Side-chain substitutions in an antibody against a DUF1330 protein

The starting design is an antibody Fv whose heavy chain (HC) and light chain (LC) sit together on a largely helical surface of a DUF1330 domain-containing protein from Alphaproteobacteria. Every structure and effect described here comes from a computational prediction rather than a measurement.

Target sequence: MAAYLVATVTITDPAPFAEYARGIAGLAERFGGEAVVKGIVTDFVEGSGDPQERVVVTRFPDMASARGYLDSPEYGAAKAHREGAATATIRLIDAPA

Starting design: VH: QVQLQESGPGLVKPSETLSLTCTVSGFSVSKGYWHWVRQAPGKGLEWLGVIYIAGDSRYNTPFTSRLTISVDTSKNQFSLKLSSVTAADTAVYYCARETILPFGHWGQGTLVTVSS VL: EIVLTQSPDFQSVTPKEKVTITCRASQSVRIFLHWYQQKPDQSPKLLIKHSSTLLSGIPSRFSGSGSGTDFTLTINSLEAEDAATYYCQQSFYLELTFGQGTKLEIK

Predicted structure:
Amino acid sequence: MAAYLVATVTITDPAPFAEYARGIAGLAERFGGEAVVKGIVTDFVEGSGDPQERVVVTRFPDMASARGYLDSPEYGAAKAHREGAATATIRLIDAPA
Amino acid sequence: QVQLQESGPGLVKPSETLSLTCTVSGFSVSKGYWHWVRQAPGKGLEWLGVIYIAGDSRYNTPFTSRLTISVDTSKNQFSLKLSSVTAADTAVYYCARETILPFGHWGQGTLVTVSS
Amino acid sequence: EIVLTQSPDFQSVTPKEKVTITCRASQSVRIFLHWYQQKPDQSPKLLIKHSSTLLSGIPSRFSGSGSGTDFTLTINSLEAEDAATYYCQQSFYLELTFGQGTKLEIK
Repeated sequence: MAAYLVATVTITDPAPFAEYARGIAGLAERFGGEAVVKGIVTDFVEGSGDPQERVVVTRFPDMASARGYLDSPEYGAAKAHREGAATATIRLIDAPA
Repeated sequence: QVQLQESGPGLVKPSETLSLTCTVSGFSVSKGYWHWVRQAPGKGLEWLGVIYIAGDSRYNTPFTSRLTISVDTSKNQFSLKLSSVTAADTAVYYCARETILPFGHWGQGTLVTVSS
Repeated sequence: EIVLTQSPDFQSVTPKEKVTITCRASQSVRIFLHWYQQKPDQSPKLLIKHSSTLLSGIPSRFSGSGSGTDFTLTINSLEAEDAATYYCQQSFYLELTFGQGTKLEIK
């Protein structure tokens, strides 16, 4: 079983969001994370959302690794820059690799 | 496959700067987490610091004023500078690569003696 | 700083006996606690990663357990070549720390 971190993000203030992005660069990889999807939503087939909504899916070797990344002090420090600069929904999924 | 090798002077005078280089083969130094660890004679392992290419380094708190870790991507090397050394800095110095958290690759270690 | 406290500091043991070494962390490190073996004049060798995962090539007499703050390294039937110093190490916090070491000697 692998763990998938699924993030949907809408950026409202690009400068502090860039600080967040810089702060997490390479951090998921430290915990074995590997980006498998990264993109801006091109079409809302059903439902609605922000036209600039982004989706990032990161695969980790297991749930403990994904939780380790999210709980890390480094992630927490970077996350502070995201407050007020983006809205985000982040989900963890336990699924076959 | 991934190999690390420390190099530098084995003798350094008190108050001078200890300078070591770790040469990396089999993996790009521009990725990953690269550590320095030392061991004084008869003592335990002491973590010194880490560099990762995202522009950040972290140093063990007692060393923050004296320690610099840097990377040279063109030579695939990373380096240690420890200023104002004393006899207490006499140790075997290891470079190491973090492999999904633990240190899976270590250099052979190099003894640095601080003496007049 | 996360302090790792090993017990015992030193133990003289008889071959084929079971040896247990403990490591206690001052705060939870989840499962990100690792064990190394170091013989005289050698680099440390990674034995167990992530609390309980045995590295390829390490004898099955070695095992690890624990999570959070309390961790154990076990050698089920000690061999003479297991005489060494053993270190635990946490990597959950980026300011990494090692335990003080446990030296095992064979009687």

Residues are numbered sequentially along each chain, not by an antibody scheme. Target Arg30 forms a salt bridge with HC Glu98, lies against HC Tyr33 and HC Leu101, and has a backbone hydrogen bond with LC Ser91. Its neighbor, target Phe31, meets HC Ile100, HC Leu101 and LC Phe32. LC residues 92 to 94 run along a second target segment, from Gly68 to Glu74. Further salt bridges join HC Asp56 to target Arg22, HC Arg58 to target Glu74, and LC Arg30 to target Asp71. Each variant is built on the best design so far, called the template.

The first variant, HC Tyr33Trp + HC Leu101Lys + LC Phe92Asn + LC Leu96Gln, is predicted to bind much more weakly than the starting design. It cannot be placed reliably on the target, so its new contacts are unknown. Lysine brings a positive charge to a position that lay against target Arg30 and Phe31, and asparagine removes a ring from target Gly68 and Asp71. Either could be costly, but the substitutions cannot be judged separately.

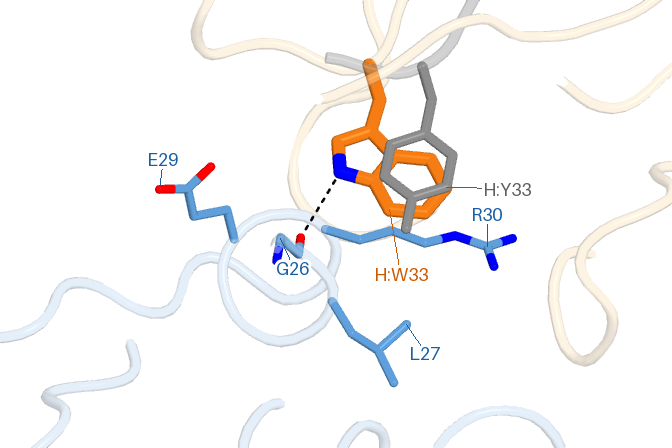
HC Tyr33Trp near target Gly26, Leu27, Glu29 and Arg30, with the old side chain gray, the new one orange and the target residues blue. These views use one predicted model apiece and draw its polar contacts as dashes; only those that persist from model to model count as bonds in the text.

HC Tyr33Pro + LC Ile31Arg + LC Ser91Arg + LC Leu96Phe ranks far worse and has no dependable binding geometry. In the template, LC Ile31 rests on target Ala64, while the other three positions touch target Arg30, LC Leu96 only faintly. An arginine beside that positive charge may be repelled, and proline may distort the first HC loop. The starting design remains the template.

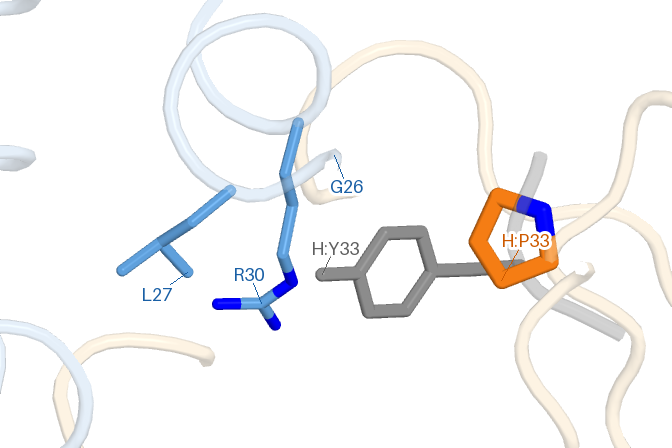
HC Tyr33Pro, laid onto the template's pose, with target Gly26, Leu27 and Arg30.

With HC Tyr33Phe + HC Tyr52Phe + HC Asp56Lys + LC Tyr93Ser, predicted affinity increases greatly. HC Phe33 contacts target Glu29 as well as Arg30, and HC Phe52 grazes target Ala25 and Gly26, where tyrosine had no stable contact. HC Lys56 trades the salt bridge for hydrogen bonds to the backbone of target Arg22 and Ala25, a role suited to its long reach and amino group. LC Ser93 stays against target Pro73 and adds a hydrogen bond to Glu74, while LC Phe92 extends onto target Ser72 and Pro73. The gain belongs to the set as a whole, which becomes the template.

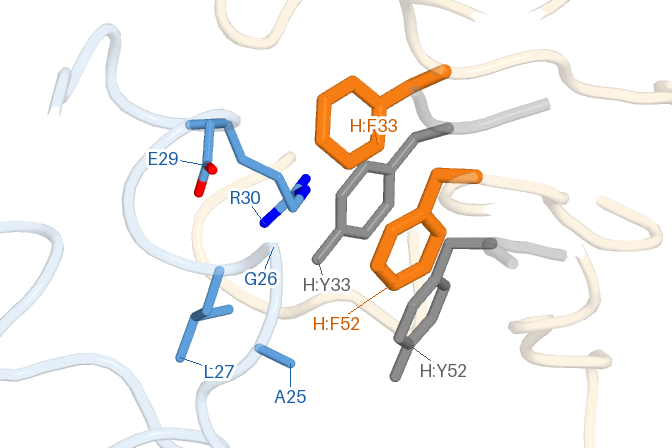
HC Tyr33Phe and HC Tyr52Phe beside target Ala25, Gly26, Glu29 and Arg30.

LC Ser91Gly, made alone, is predicted to be severely damaging. The serine had a backbone hydrogen bond with target Arg30, and the variant has no reliable placement. Glycine can still make backbone bonds, so that contact does not explain the loss. Added loop flexibility may be costly in this template.

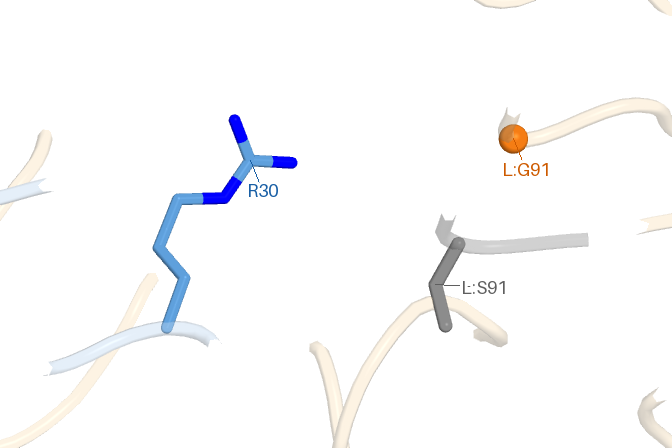
LC Ser91Gly next to target Arg30.

HC Leu101Ser is expected to be a much weaker binder. Leucine lay against target Arg30 and Phe31, and with serine the complex is no longer well defined. A small polar side chain probably cannot replace leucine's nonpolar surface against the phenyl ring and the aliphatic stem of the arginine.

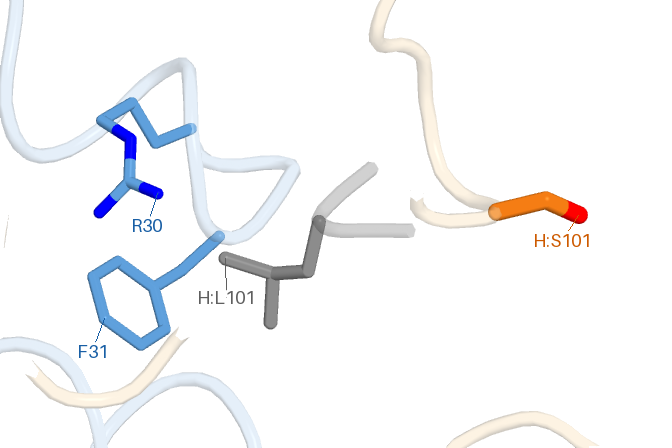
HC Leu101Ser, superimposed on the template's pose, with target Arg30 and Phe31.

For HC Ile53Leu + HC Arg58Ala + HC Ile100Pro + LC Arg30Gly, predicted affinity decreases sharply. Removing the binder's arginines eliminates the salt bridges to target Glu74 and Asp71. HC Pro100 only brushes target Glu29, whereas isoleucine covered Phe31 and Gly32. HC Leu53 keeps target Ala25 but loses Gly26, and HC Lys56 loses its bond to the Ala25 backbone. Charge pairing and packing disappear together, and both plausibly contribute.

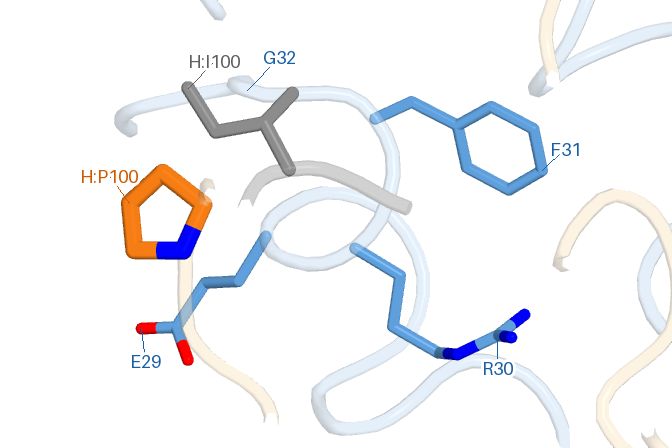
HC Ile100Pro alongside target Glu29, Arg30, Phe31 and Gly32.

The variant HC Lys56Arg + HC Arg58Glu + LC Ser91Gly + LC Ser93Tyr ranks far worse, with no trustworthy arrangement on the target. It includes the glycine that was damaging alone and also replaces partners of target Glu74. Glutamate at HC 58 would face a like charge, and tyrosine at LC 93 restores a residue that lacked serine's hydrogen bond. Whether arginine at HC 56 could keep lysine's bonds to the target backbone is unresolved.

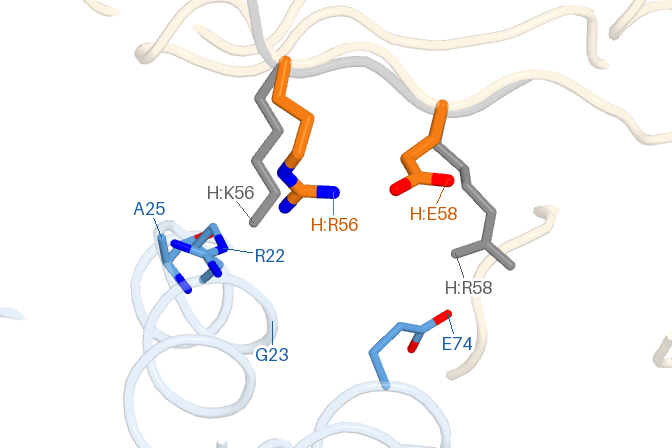
HC Lys56Arg and HC Arg58Glu, laid onto the template's pose, with target Arg22, Gly23, Ala25 and Glu74.

LC Phe92Tyr is predicted to bind much more weakly. Phenylalanine spreads across target Gly68, Asp71, Ser72 and Pro73. Tyrosine gains a hydrogen bond to the Asp71 backbone but keeps its packing only at Pro73. Accommodating the hydroxyl appears to shift the ring off a close-fitting surface, so a new hydrogen bond need not repay the packing it displaces.

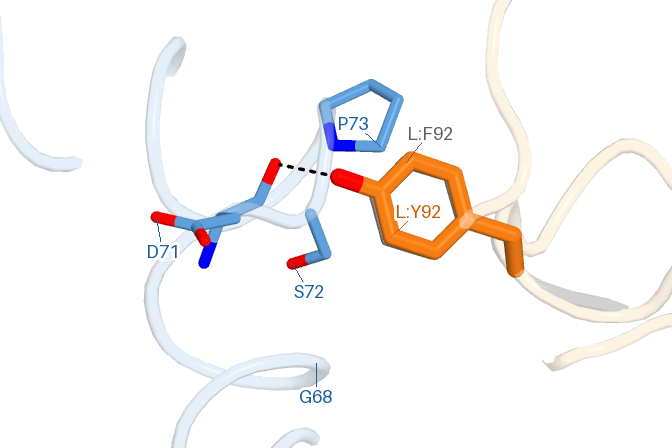
LC Phe92Tyr with target Gly68, Asp71, Ser72 and Pro73.

Combining LC Ile31Glu + LC Phe92Trp + LC Ser93Leu + LC Leu94Tyr is predicted to be highly damaging and leaves the binding mode uncertain. LC Ile31 had only a glancing contact with target Ala64, but LC residues 92 to 94 held the target segment from Gly68 to Glu74. Enlarging all three may crowd that surface, and leucine has no counterpart to the serine hydroxyl.

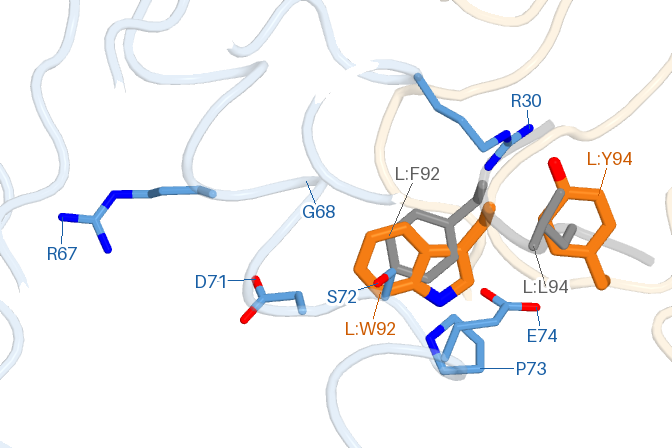
LC Phe92Trp and LC Leu94Tyr, overlaid on the template's pose, near target Arg30, Gly68, Asp71, Pro73 and Glu74.

With LC Leu94Asn, predicted affinity decreases greatly, and no clear placement emerges. Leucine lay against target Arg30 and Glu74 and had a backbone hydrogen bond with the latter. Asparagine is similar in size but polar, which suggests that this position relies on nonpolar contact with the stems of those charged residues.

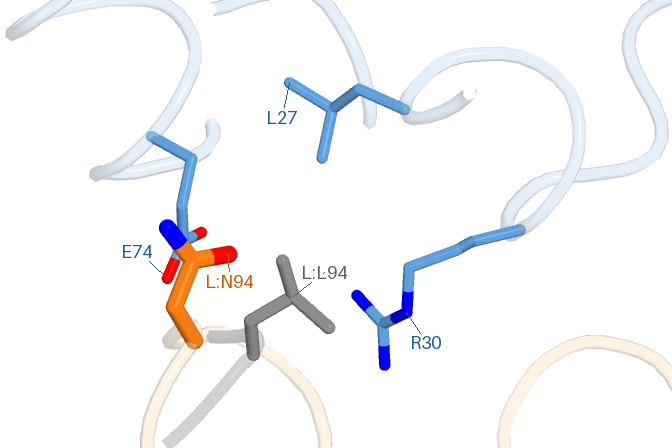
LC Leu94Asn, set in the template's pose, with target Leu27, Arg30 and Glu74.

LC Ile31Val + LC Phe32Met + LC Ser93Phe + LC Leu94Ile is expected to be a far weaker binder, and its contacts cannot be assigned. Methionine removes the ring that met target Phe31 and Gly68, phenylalanine cannot offer target Glu74 a side-chain hydrogen bond, and isoleucine branches differently beside target Arg30. All the new residues are hydrophobic, so that property alone seems insufficient.

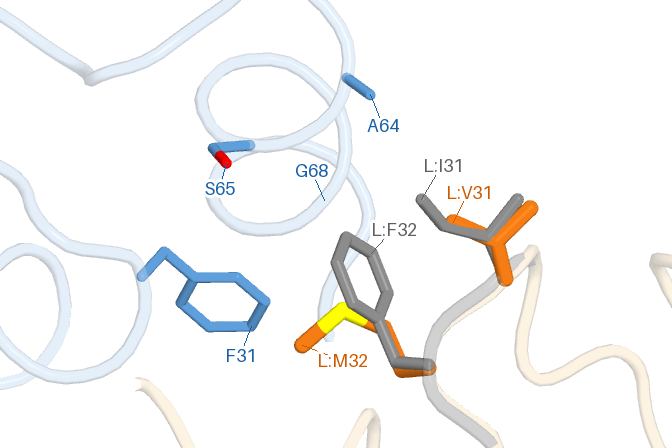
LC Phe32Met and LC Ile31Val, laid onto the template's pose, with target Phe31, Ala64, Ser65 and Gly68.

HC Phe103Leu is predicted to bind more tightly and is carried forward into the template. Neither side chain has a lasting contact with the target, although LC Arg30 now also rests against target Arg67. The effect is presumably indirect, perhaps through the seating of the third HC loop, and the contacts do not establish a cause.

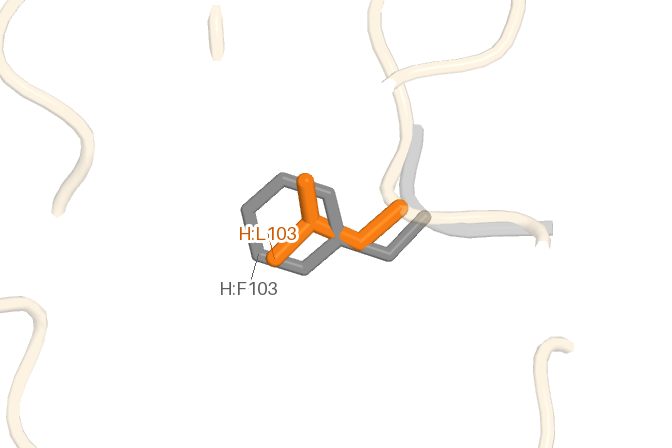
HC Phe103Leu, with no target residue close enough to be drawn.

HC Phe33Gln + HC Ile53Ala + HC Ser57Thr + LC Leu96Val ranks better and becomes the template. HC Gln33 stays against target Arg30 but gives up Glu29. The smaller residues at HC 53 and LC 96 shed marginal contacts with target Gly26 and Arg30, respectively, and HC 57 has no stable contact before or after. Elsewhere, HC Phe52 settles onto target Arg30 and LC Phe92 reaches target Phe31, while HC Lys56 loses its bond to the target Arg22 backbone. Trimming nearby side chains may let the rings approach more closely, though no single substitution can take the credit.

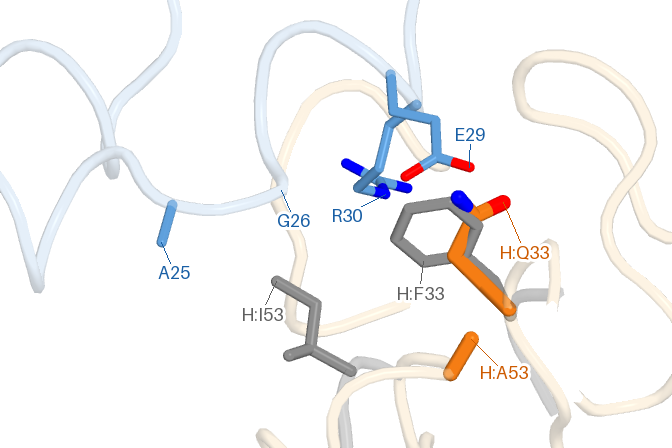
HC Phe33Gln and HC Ile53Ala near target Ala25, Gly26, Glu29 and Arg30.

For HC Gln33Tyr + HC Phe52Trp + HC Lys56Gly + LC Ser91Gly, predicted affinity decreases. HC Tyr33 keeps contact with target Arg30 and adds a hydrogen bond to the Gly26 backbone. However, HC Trp52 merely grazes target Ala25 instead of covering Gly26 and Arg30, and HC Gly56 loses lysine's bonds to the backbone of target Gly23 and Ala25. These losses may outweigh the new bond. LC Gly91 retains the backbone bond with target Arg30, so that bond does not require serine.

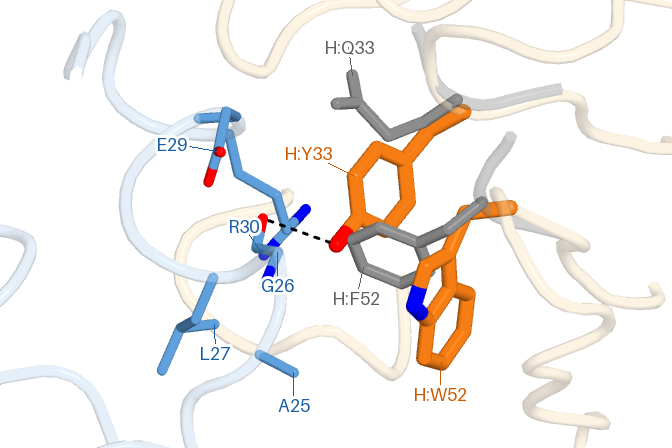
HC Gln33Tyr and HC Phe52Trp beside target Ala25, Gly26, Glu29 and Arg30.

The single substitution LC Leu94Tyr is predicted to be strongly damaging. Like leucine, tyrosine lies against target Arg30 and Glu74 and keeps the backbone hydrogen bond with Glu74. The contacts therefore do not explain the result, although the larger ring might fit less comfortably.

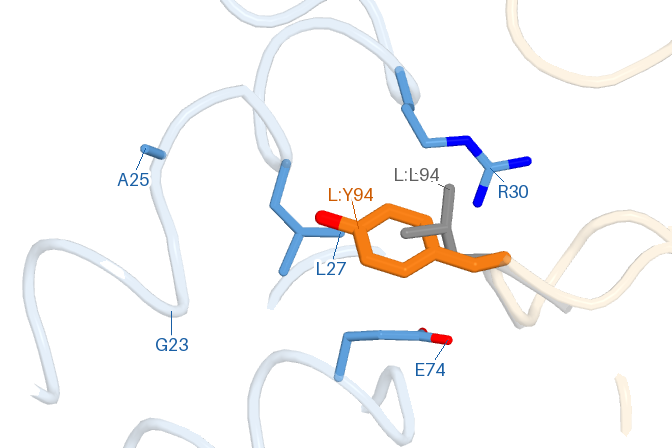
LC Leu94Tyr with target Gly23, Ala25, Leu27, Arg30 and Glu74.

HC Gln33His + HC Lys56Tyr + HC Leu101Arg + LC Phe32Met is predicted to bind far more weakly, without a settled position on the target. It removes the lysine that bonded to the target backbone, along with the leucine and phenylalanine that flanked target Phe31. Arginine at HC 101 could also repel target Arg30, in keeping with a preference for a nonpolar residue there.

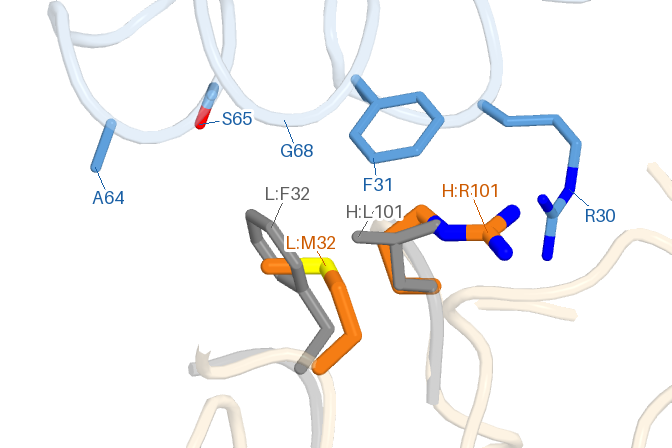
HC Leu101Arg and LC Phe32Met, superimposed on the template's pose, near target Arg30, Phe31, Ser65 and Gly68.

LC Ser91Thr + LC Phe92Met + LC Ser93Arg + LC Leu94Ile ranks much worse and yields no credible complex. The replaced stretch held target Arg30 and Phe31 together with the segment from Gly68 to Glu74. Arginine might in principle pair with target Glu74, but methionine lacks the flat face of LC Phe92, and the beta-branched threonine and isoleucine may alter the loop's backbone bonding.

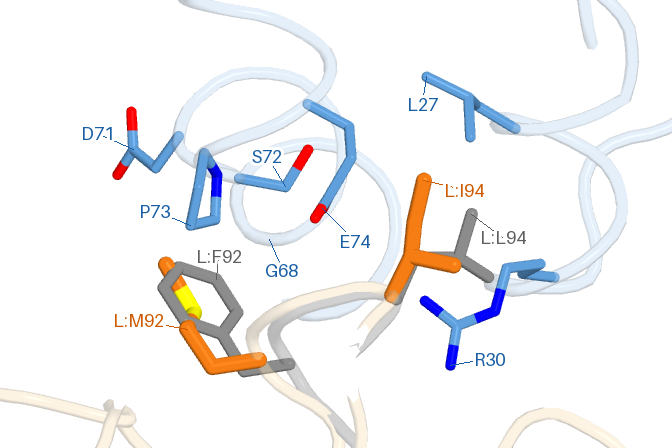
LC Phe92Met and LC Leu94Ile, laid onto the template's pose, with target Arg30, Gly68, Asp71, Pro73 and Glu74.

HC Lys56Ala + HC Ile100Val + HC Leu101Val + LC Arg30Leu is expected to be a much weaker binder, with a geometry too uncertain to interpret. The valines shorten side chains that covered target Arg30, Phe31 and Gly32. Alanine cannot reproduce lysine's hydrogen bonds, and leucine cannot form the salt bridge to target Asp71. Any of these could contribute, and the template is unchanged.

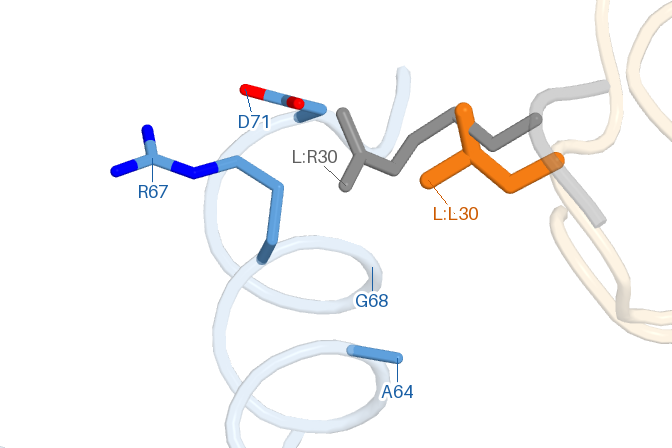
LC Arg30Leu near target Ala64, Arg67, Gly68 and Asp71.

The best design overall is thus HC Tyr33Gln + HC Tyr52Phe + HC Ile53Ala + HC Asp56Lys + HC Ser57Thr + HC Phe103Leu + LC Tyr93Ser + LC Leu96Val. It is predicted to bind far more tightly than the starting design, and its interface is modelled with confidence.

Final design: VH: QVQLQESGPGLVKPSETLSLTCTVSGFSVSKGQWHWVRQAPGKGLEWLGVIFAAGKTRYNTPFTSRLTISVDTSKNQFSLKLSSVTAADTAVYYCARETILPLGHWGQGTLVTVSS VL: EIVLTQSPDFQSVTPKEKVTITCRASQSVRIFLHWYQQKPDQSPKLLIKHSSTLLSGIPSRFSGSGSGTDFTLTINSLEAEDAATYYCQQSFSLEVTFGQGTKLEIK

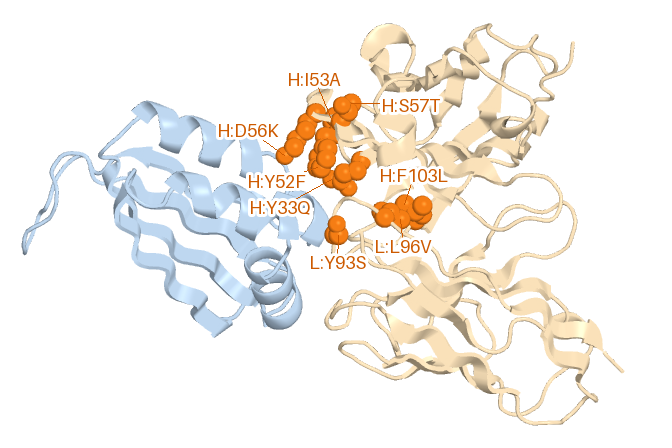
The whole final complex, with the target pale blue, the binder pale orange and the side chains that differ from the start as orange spheres.

The predictions favor a binder that surrounds target Arg30 and Phe31 while covering the segment from Gly68 to Glu74. Single substitutions give the clearest preferences: leucine over serine at HC 101, phenylalanine over tyrosine at LC 92, leucine over asparagine or tyrosine at LC 94, and serine over glycine at LC 91. Away from the target, leucine is preferred to phenylalanine at HC 103. HC Gln33, HC Phe52, HC Ile100 and LC Phe32 complete the modelled packing.

Around this packing, the favored design pairs an acid at HC 98 with target Arg30, and arginines at HC 58 and LC 30 with target Glu74 and Asp71. It also has hydrogen bond donors in HC Lys56, facing the backbone of target Gly23 and Ala25, and LC Ser93, facing target Glu74. These roles rest on modelled contacts and, at most, grouped substitutions, so they are less certain. The predictions argue against making the central leucines polar, enlarging the closely fitted LC 92 and LC 94, crowding target Arg30 with positive charge, or giving up the salt bridges to the target's acidic residues.